Mutating a minibinder against the ribonuclease VapC

Target, ribonuclease VapC: MKYLLDTNVISALRRPEKNQSVFDWAKNIPPEDTYICSLTAAEIGRGIKAIAAKDELQARVLTQWFEGQVLPAFSGRILSFDLDAALIFRNFEVPAKAPIDDAYIAAIAQAHGLTVVSRNTKHFLPLGIDVVSP

Starting minibinder, 64 residues: MSKKKRQFIYQFFLVNGRDDEESVKFFRKKVKEEGISKSDVKEVLDENPYLKEQNQEFLKKFFQ

Predicted starting complex, target first:
């Protein structure tokens, strides 16, 4: 089974002592069966930029983590929002039934036959896609 | 070394971006729970030079 990790799951793995269920789930999954999407990269990058205004040293640490470790680790497994995903996304009833950002992730996952991994599965269930909690 | 232990070590260092005492203490606890030795950790990292380089400060503390 192959998985699309949402942004919250990737961020949680940086602090495994605070997120042990996520780490315990991830340690049993072959790395080649895990994916992220380009929207996760954008979301994390925007979050780091917001942190930089308050804590430049932490933003630099997070940038090194994401760009120096996470992005290389998922090389070849970072998925874009393309036309196939867009034709799925257009059928989602958003924002009425789910957050629109989660619907973008769900559309990419469904276009590639992936199961979404999220700590907020209630955000994905109304979209009728495969989702699991770590 | 089993495939499960190899995956555990690889997955931790793949996304690890920290070298503080809390992170090192957490990993020590987890490797003990999984029956993973320091030589197992060294073996995986020797096989993966990129991960070894990216976690250099963590590993200095872990192998002390």
């Amino acid at each position: 089974m192959k998985y699309l990790l949402d942004t919250n799951v990737i961020s949680a793995l940086r602090r495994p002592e605070k997120n042990q269920s996520v780490f315990d789930w991830a340690k049993n999954i072959p790395p080649e069966d895990t994916y992220i999407c380009s929207l996760t990269a954008a979301e994390i990058g925007r979050g780091i930029k917001a942190i930089a205004a308050k804590d430049e040293l932490q933003a630099r640490v997070l940038t090194q983590w994401f760009e120096g470790q996470v992005l290389p680790a998922f090389s070849g497994r970072i998925l874009s929002f393309d036309l196939d995903a867009a034709l799925i996304f257009r059928n989602f009833e958003v924002p009425a039934k789910a957050p629109i950002d989660d619907a973008y992730i769900a559309a990419i996952a469904q276009a590639h036959g992936l199961t979404v991994v999220s700590r907020n599965t209630k955000h994905f269930l109304p979209l009728g896609i495969d989702v699991v909690s770590p | 070394m089993s495939k499960k232990k190899r995956q555990f070590i690889y997955q931790f260092f793949l996304v690890n971006g920290r070298d503080d005492e809390e992170s090192v203490k957490f990993f020590r606890k987890k490797v003990k729970e999984e029956g993973i030795s320091k030589s197992d950790v060294k073996e995986v990292l020797d096989e993966n030079p990129y991960l070894k380089e990216q976690n250099q400060e963590f590993l200095k503390k872990f192998f002390q």

The target site combined hydrophobic residues, including Leu13, Phe23, Ala26, Pro31, Trp65 and Phe74, with polar ones such as Gln20 and Gln69 and the charges of Arg14, Glu17, Lys18, Asp24 and Lys27. All structures and binding effects described here were model predictions, and experiments might show otherwise.

Each round mutated the parent sequence, meaning the best design up to that point. The first parent was the starting design, which could not be placed on the target with confidence.

Round 1 introduced Tyr10Phe in binder helix 1, and the predicted verdict for binding was little change. The mutation removed a hydroxyl and kept the aromatic ring. Neither version docked reliably, so there were no contacts to compare, and the parent sequence stayed.

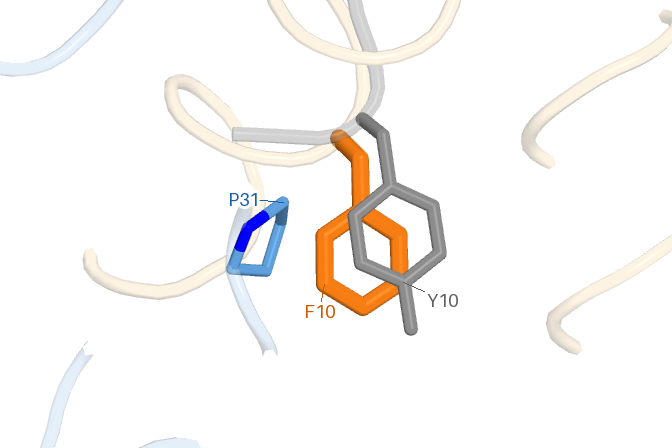
Tyr10Phe is shown near target Pro31, with the old side chain gray, the new one orange and target residues blue, as in all close-ups. The close-ups each come from a single predicted structure, whose polar contacts are dashed; some don't hold up in repeat predictions, and the text doesn't count them.

Once Phe12Asn/Asn16His was made in round 2, the modeled interaction was undermined. Binder helix 1 traded an aromatic ring for a small amide, and the following loop gained a bulkier side chain. Losing hydrophobic surface may have hurt, but there were no dependable contacts to confirm it. The pair was dropped.

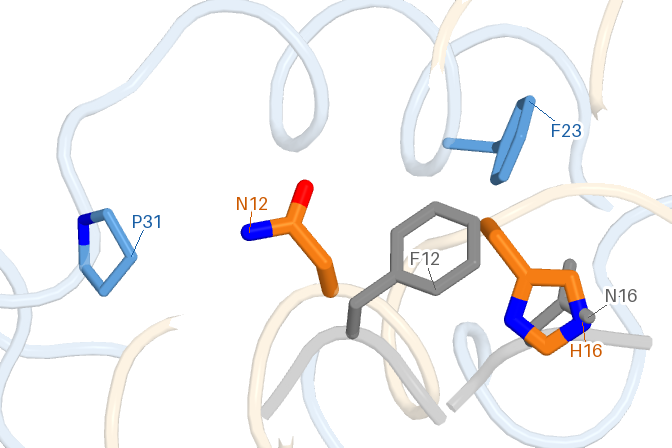
Phe12Asn/Asn16His is shown near target Phe23 and Pro31, with the old binder laid onto the new pose.

In round 3, Lys4Val/Phe26Tyr/Asn55Ile was expected to leave the complex about as it was. Binder helices 1 and 4 each exchanged a polar side chain for a branched hydrophobic one, while a ring in helix 2 gained a hydroxyl. The binder's placement remained uncertain, and none of these mutations was kept.

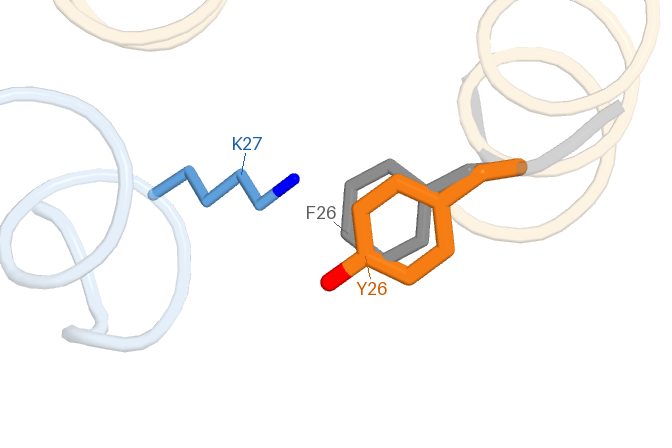
Phe26Tyr is shown near target Lys27, with the old binder laid onto the new pose.

Modeling of round 4 suggested that, upon Gln11Tyr/Arg18Asp, the binder lost affinity. The pair put a large ring on helix 1 and reversed a charge in the loop. With no trustworthy pose, the cause was unclear, and the parent sequence stood.

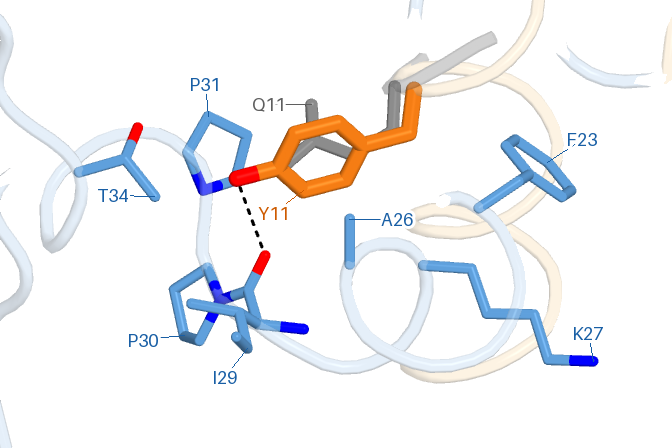
Gln11Tyr is shown among target residues including Phe23, Ala26, Lys27 and Pro31.

When the binder underwent Gln11Ile/Val15Arg/Phe26Asn in round 5, its complex was predicted to form less readily. Helix 1 became more hydrophobic at position 11 and charged at 15, while helix 2 lost an aromatic ring. Docking was again unresolved. The set was rejected, though a joint result cannot show that every member was harmful.

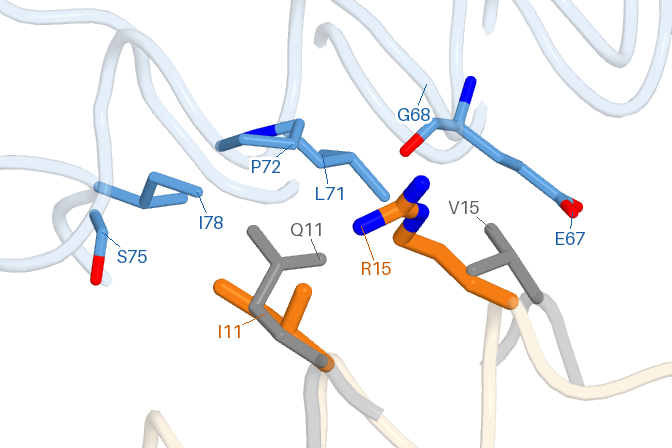
Gln11Ile and Val15Arg are shown near target Glu67, Leu71 and Pro72, with the old binder laid onto the new pose.

The short version for Asn16Gly, in round 6, was no real change in predicted binding. A contact did emerge, a hydrogen bond from the backbone of binder Gly16 to target Gln69. Glycine and asparagine both adopt turn conformations that other residues resist, which may explain why the loop tolerated the swap. The parent sequence kept Asn16.

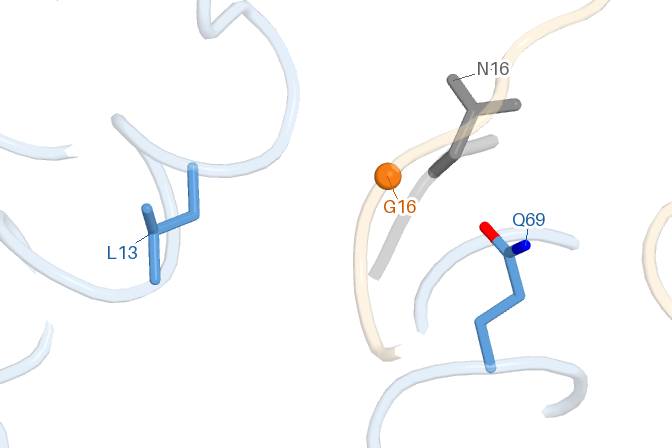
Asn16Gly is shown with target Leu13 and Gln69.

Round 7 introduced Leu14Val/Val15Thr/Gly17Met, and the computed verdict for binding was impairment. The end of binder helix 1 lost hydrophobic surface, and the loop lost a flexible glycine. Either could have mattered, but the pose was too uncertain to tell, and the set was discarded.

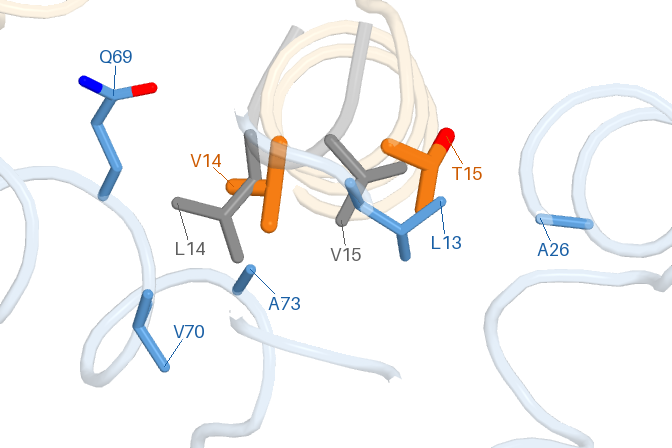
Leu14Val and Val15Thr are shown near target Leu13, Gln69 and Ala73, with the old binder laid onto the new pose.

Once Leu14Val/Val15Gln was made in round 8, the predicted interaction was weakened, still without a reliable pose, and the parent sequence stayed. Arginine, threonine and glutamine at binder position 15 had now all appeared in losing variants. That hinted at a need for hydrophobic surface there, although none had been tried alone.

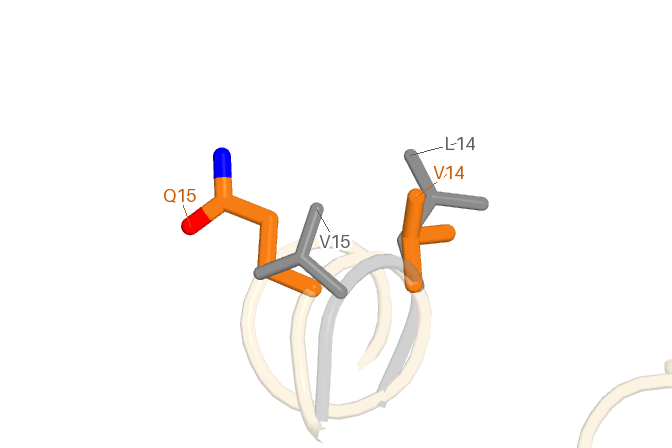
Leu14Val/Val15Gln is shown with the old binder laid onto the new pose and no target residue close enough to draw.

In round 9, Val15Tyr/Asn55His/Glu57Lys was expected to strengthen the complex greatly. The binder now took a well-defined pose. Its Tyr15, at the end of helix 1, nestled against target Leu5, Ile10, Leu13 and Phe74 and made a backbone hydrogen bond to target Trp65. In binder helix 4, His55 only grazed target Gln69, and Lys57 made no lasting contact.

A large ring can reach into a hydrophobic patch that valine is too short to fill, so Tyr15 was the likeliest cause, although no variant isolated it. All three mutations entered the new parent sequence.

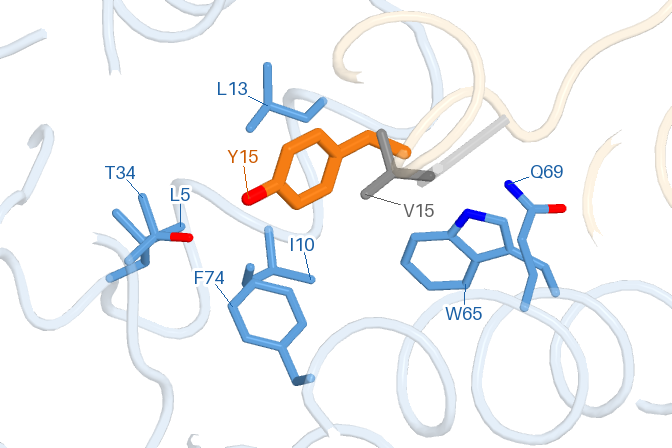
Val15Tyr is shown among target residues including Leu5, Ile10, Leu13, Trp65 and Phe74.

Modeling of round 10 suggested that, upon Glu22Tyr/Ser23Lys/Gln54Tyr, the binder lost much of its affinity. In helix 2 of the parent sequence, Glu22 formed a salt bridge with target Lys18 while lying against the like-charged target Glu17, which binder Ser23 just brushed. In helix 4, Gln54 hydrogen-bonded to target Gln64 and rested on target Gln69. The variant had no dependable pose and was dropped. Bulky tyrosines probably could not reproduce these polar pairings.

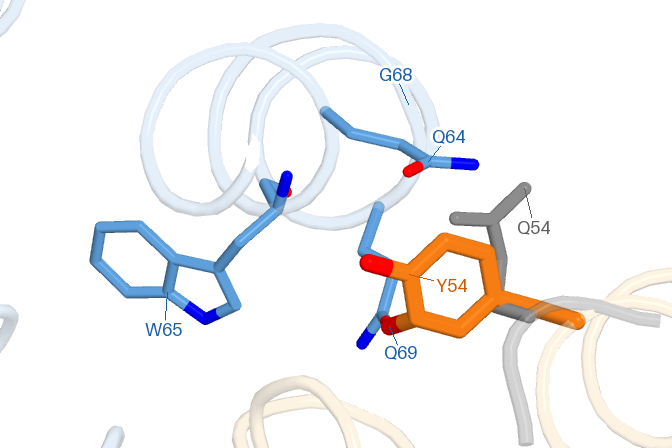
Gln54Tyr is shown with target Gln64, Trp65, Gly68 and Gln69.

When the binder underwent Asn16Leu in round 11, its complex was predicted to form far less readily. The backbone of Asn16 had hydrogen-bonded to target Gln69. The variant docked differently, with Leu16 against target Phe23, Ala26 and Lys27. Leucine may have disfavored a loop shape open to asparagine and glycine, or drawn the loop toward another hydrophobic surface. Even a backbone contact can depend on the side chain, and Asn16 stayed.

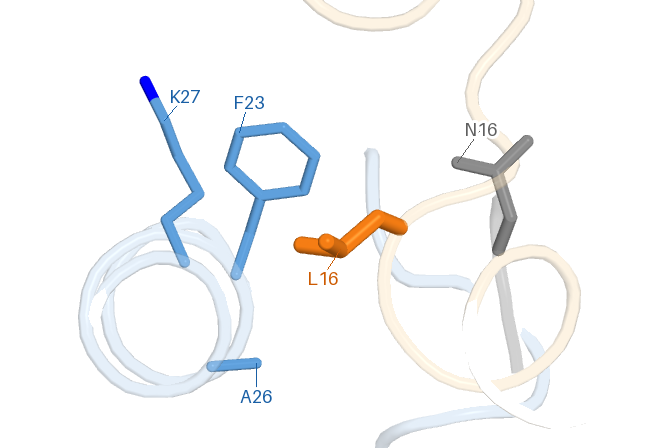
Asn16Leu is shown near target Phe23, Ala26 and Lys27, with the old binder laid onto the new pose.

The short version for Phe8Asp/Gly17Pro/Glu22Arg, in round 12, was much worse predicted binding. Phe8 in binder helix 1 had covered target Phe23 and Lys27, whereas Asp8 reached only Lys27. Gly17 in the loop had shared a backbone-to-backbone hydrogen bond with target Arg14. Pro17, rigid and lacking an amide hydrogen, leaned on target Arg14 and Trp65 without that bond. Arg22 gave up the salt bridge to target Lys18 and found no stable partner.

Elsewhere, binder Leu14, Arg18 and Leu51 gained contacts with target Trp65, Glu17 and Gln69, respectively, while binder Gln11 and Tyr15 lost some packing. The gains apparently fell short of the losses, and the variant was rejected.

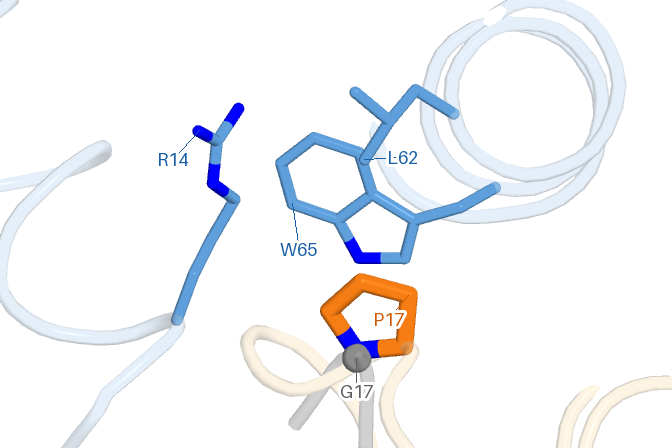
Gly17Pro is shown with target Arg14, Leu62 and Trp65.

Round 13 introduced Lys29Arg/Lys30Arg in binder helix 2, and the predicted verdict for binding was improvement. Lys29 had made no persistent contact, whereas Arg29 lightly touched target Gln20. Arg30 kept the salt bridge that Lys30 had made with target Asp24 and also lay against target Phe23.

Arginine's flat guanidinium group can pair with a carboxylate while packing beside a ring. That may have outweighed its nearness to the positive target Lys27 and the loss of a salt bridge between that lysine and binder Glu34. Both mutations joined the parent sequence, their separate shares unknown.

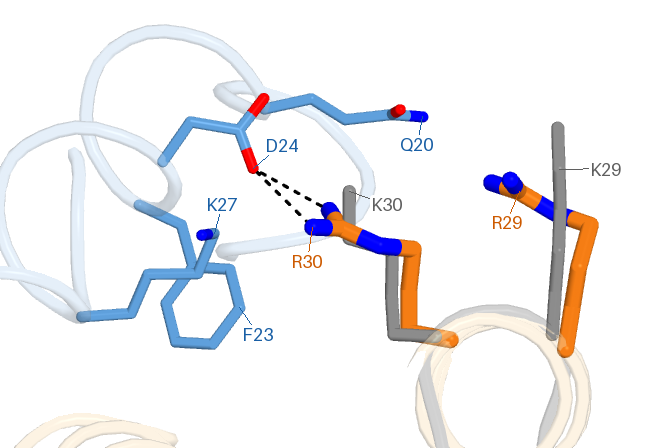
Lys29Arg/Lys30Arg is shown with target Gln20, Phe23, Asp24 and Lys27.

Once Gln11Ile was made in round 14, the modeled interaction was strengthened. Gln11 in binder helix 1 had hydrogen-bonded to the backbone of target Ala26 and Ile29 and touched target Ala26, Lys27 and Pro31. Ile11 gave up the hydrogen bonds, kept the packing and extended it to target Phe23. Binder Gln7 lost contacts with target Asn28 and Ile29, and binder Tyr15 no longer reached target Leu5.

Burying hydrophobic surface probably repaid more than the hydrogen bonds, which must compete with water. The same mutation had been in the losing set of round 5, where its companions or the absence of Tyr15 may have masked its value. Ile11 was carried forward.

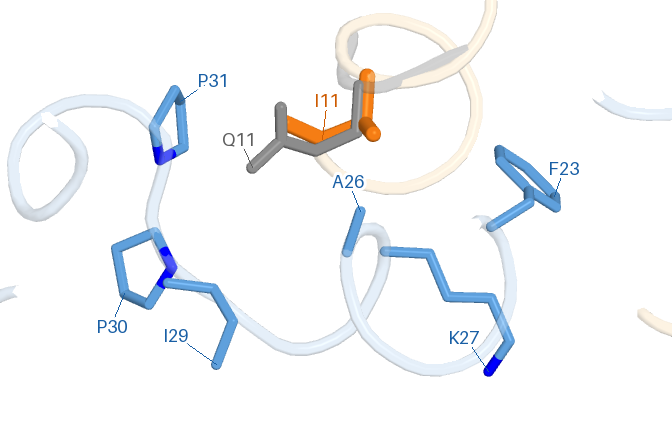
Gln11Ile is shown among target residues including Phe23, Ala26, Lys27, Ile29 and Pro31.

In round 15, Phe26Tyr/Tyr50Phe was expected to weaken the complex severely. Phe26 in binder helix 2 had fitted against target Pro16, Glu17, Gln20 and Phe23, and Tyr50 in helix 4 against target Pro72. The binder shifted to another pose, where Tyr26 only skimmed target Lys27 and Phe50 met target Gln64 and Trp65.

An added hydroxyl may have crowded position 26, though the one removed from position 50 could also have mattered. Phe26Tyr had seemed harmless within round 3, perhaps because there was then no settled interface to disturb. Neither mutation was kept.

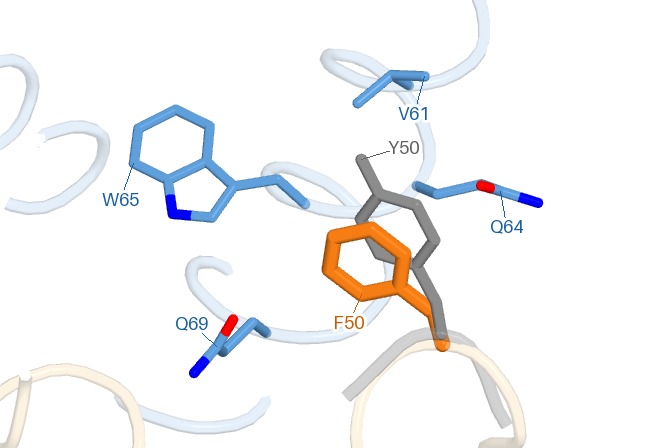
Tyr50Phe is shown near target Val61, Gln64, Trp65 and Gln69, with the old binder laid onto the new pose.

Modeling of round 16 suggested that, upon Phe13Met/Tyr15Asp/Phe26Lys, the binder lost a great deal of affinity. Its Phe13 had made a backbone hydrogen bond to target Gln69, its Tyr15 had sat against target Leu13 and Phe74, and its Phe26 had covered the patch around target Pro16 and Phe23. The variant could not be placed reliably and was discarded. Two rings had become charges, which were probably costly to bury against such surfaces.

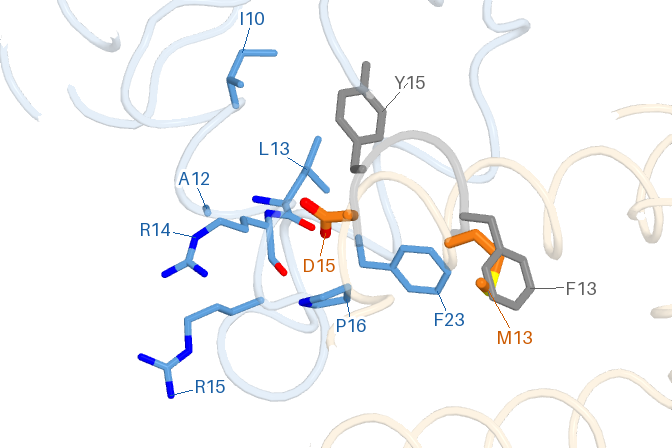
Phe13Met and Tyr15Asp are shown near target Ile10, Leu13, Pro16 and Phe23, with the variant laid onto the earlier pose.

When the binder underwent Tyr15Met/Glu22Ser in round 17, its complex was predicted to form much less readily, and the pose became uncertain. Methionine is hydrophobic, but its flexible chain may have been a poor substitute for a broad ring against target Leu13 and Phe74. Serine removed the like-charge pairing with target Glu17, but also the salt bridge to target Lys18. Either mutation could have been responsible, and the parent sequence stood.

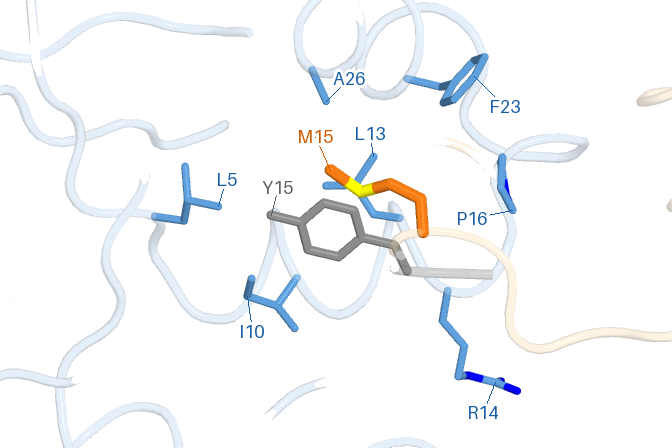
Tyr15Met is shown near target Leu5, Ile10 and Leu13, with the variant laid onto the earlier pose.

The best design overall came from round 14 and carried Gln11Ile/Val15Tyr/Lys29Arg/Lys30Arg/Asn55His/Glu57Lys. It was predicted to bind far better than the start, with a confidently modeled interface.

Its sequence was: MSKKKRQFIYIFFLYNGRDDEESVKFFRRRVKEEGISKSDVKEVLDENPYLKEQHQKFLKKFFQ

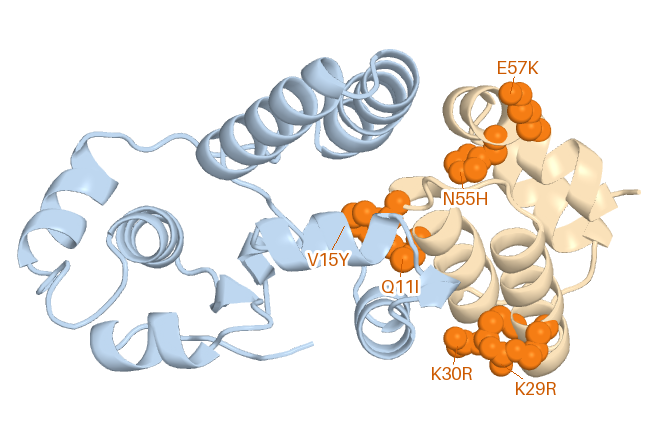
The final complex is shown with the target pale blue, the binder pale orange and side chains that differ from the start as orange spheres.

For this target, the predictions favored a binder with a hydrophobic center. That meant an aromatic residue at position 15 against target Leu13 and Phe74, isoleucine at 11, and phenylalanines at 8, 12 and 26, these last four all meeting target Phe23. Binder residues 13 to 17 supplied backbone hydrogen bonds to target Gln69, Trp65 and Arg14, probably helped by the turn-forming Asn16 and Gly17.

Around that center, the favored design paired its Glu22 with target Lys18, Arg29 with target Gln20, Arg30 with target Asp24 and Gln54 with target Gln64, and rested its Tyr50 on target Pro72. The predictions disfavored leucine at binder position 16. On the weaker evidence of combined mutations, they also argued against charged or small polar residues at the aromatic positions, proline at 17, replacing Glu22 or Gln54, and exchanging the rings at 26 and 50.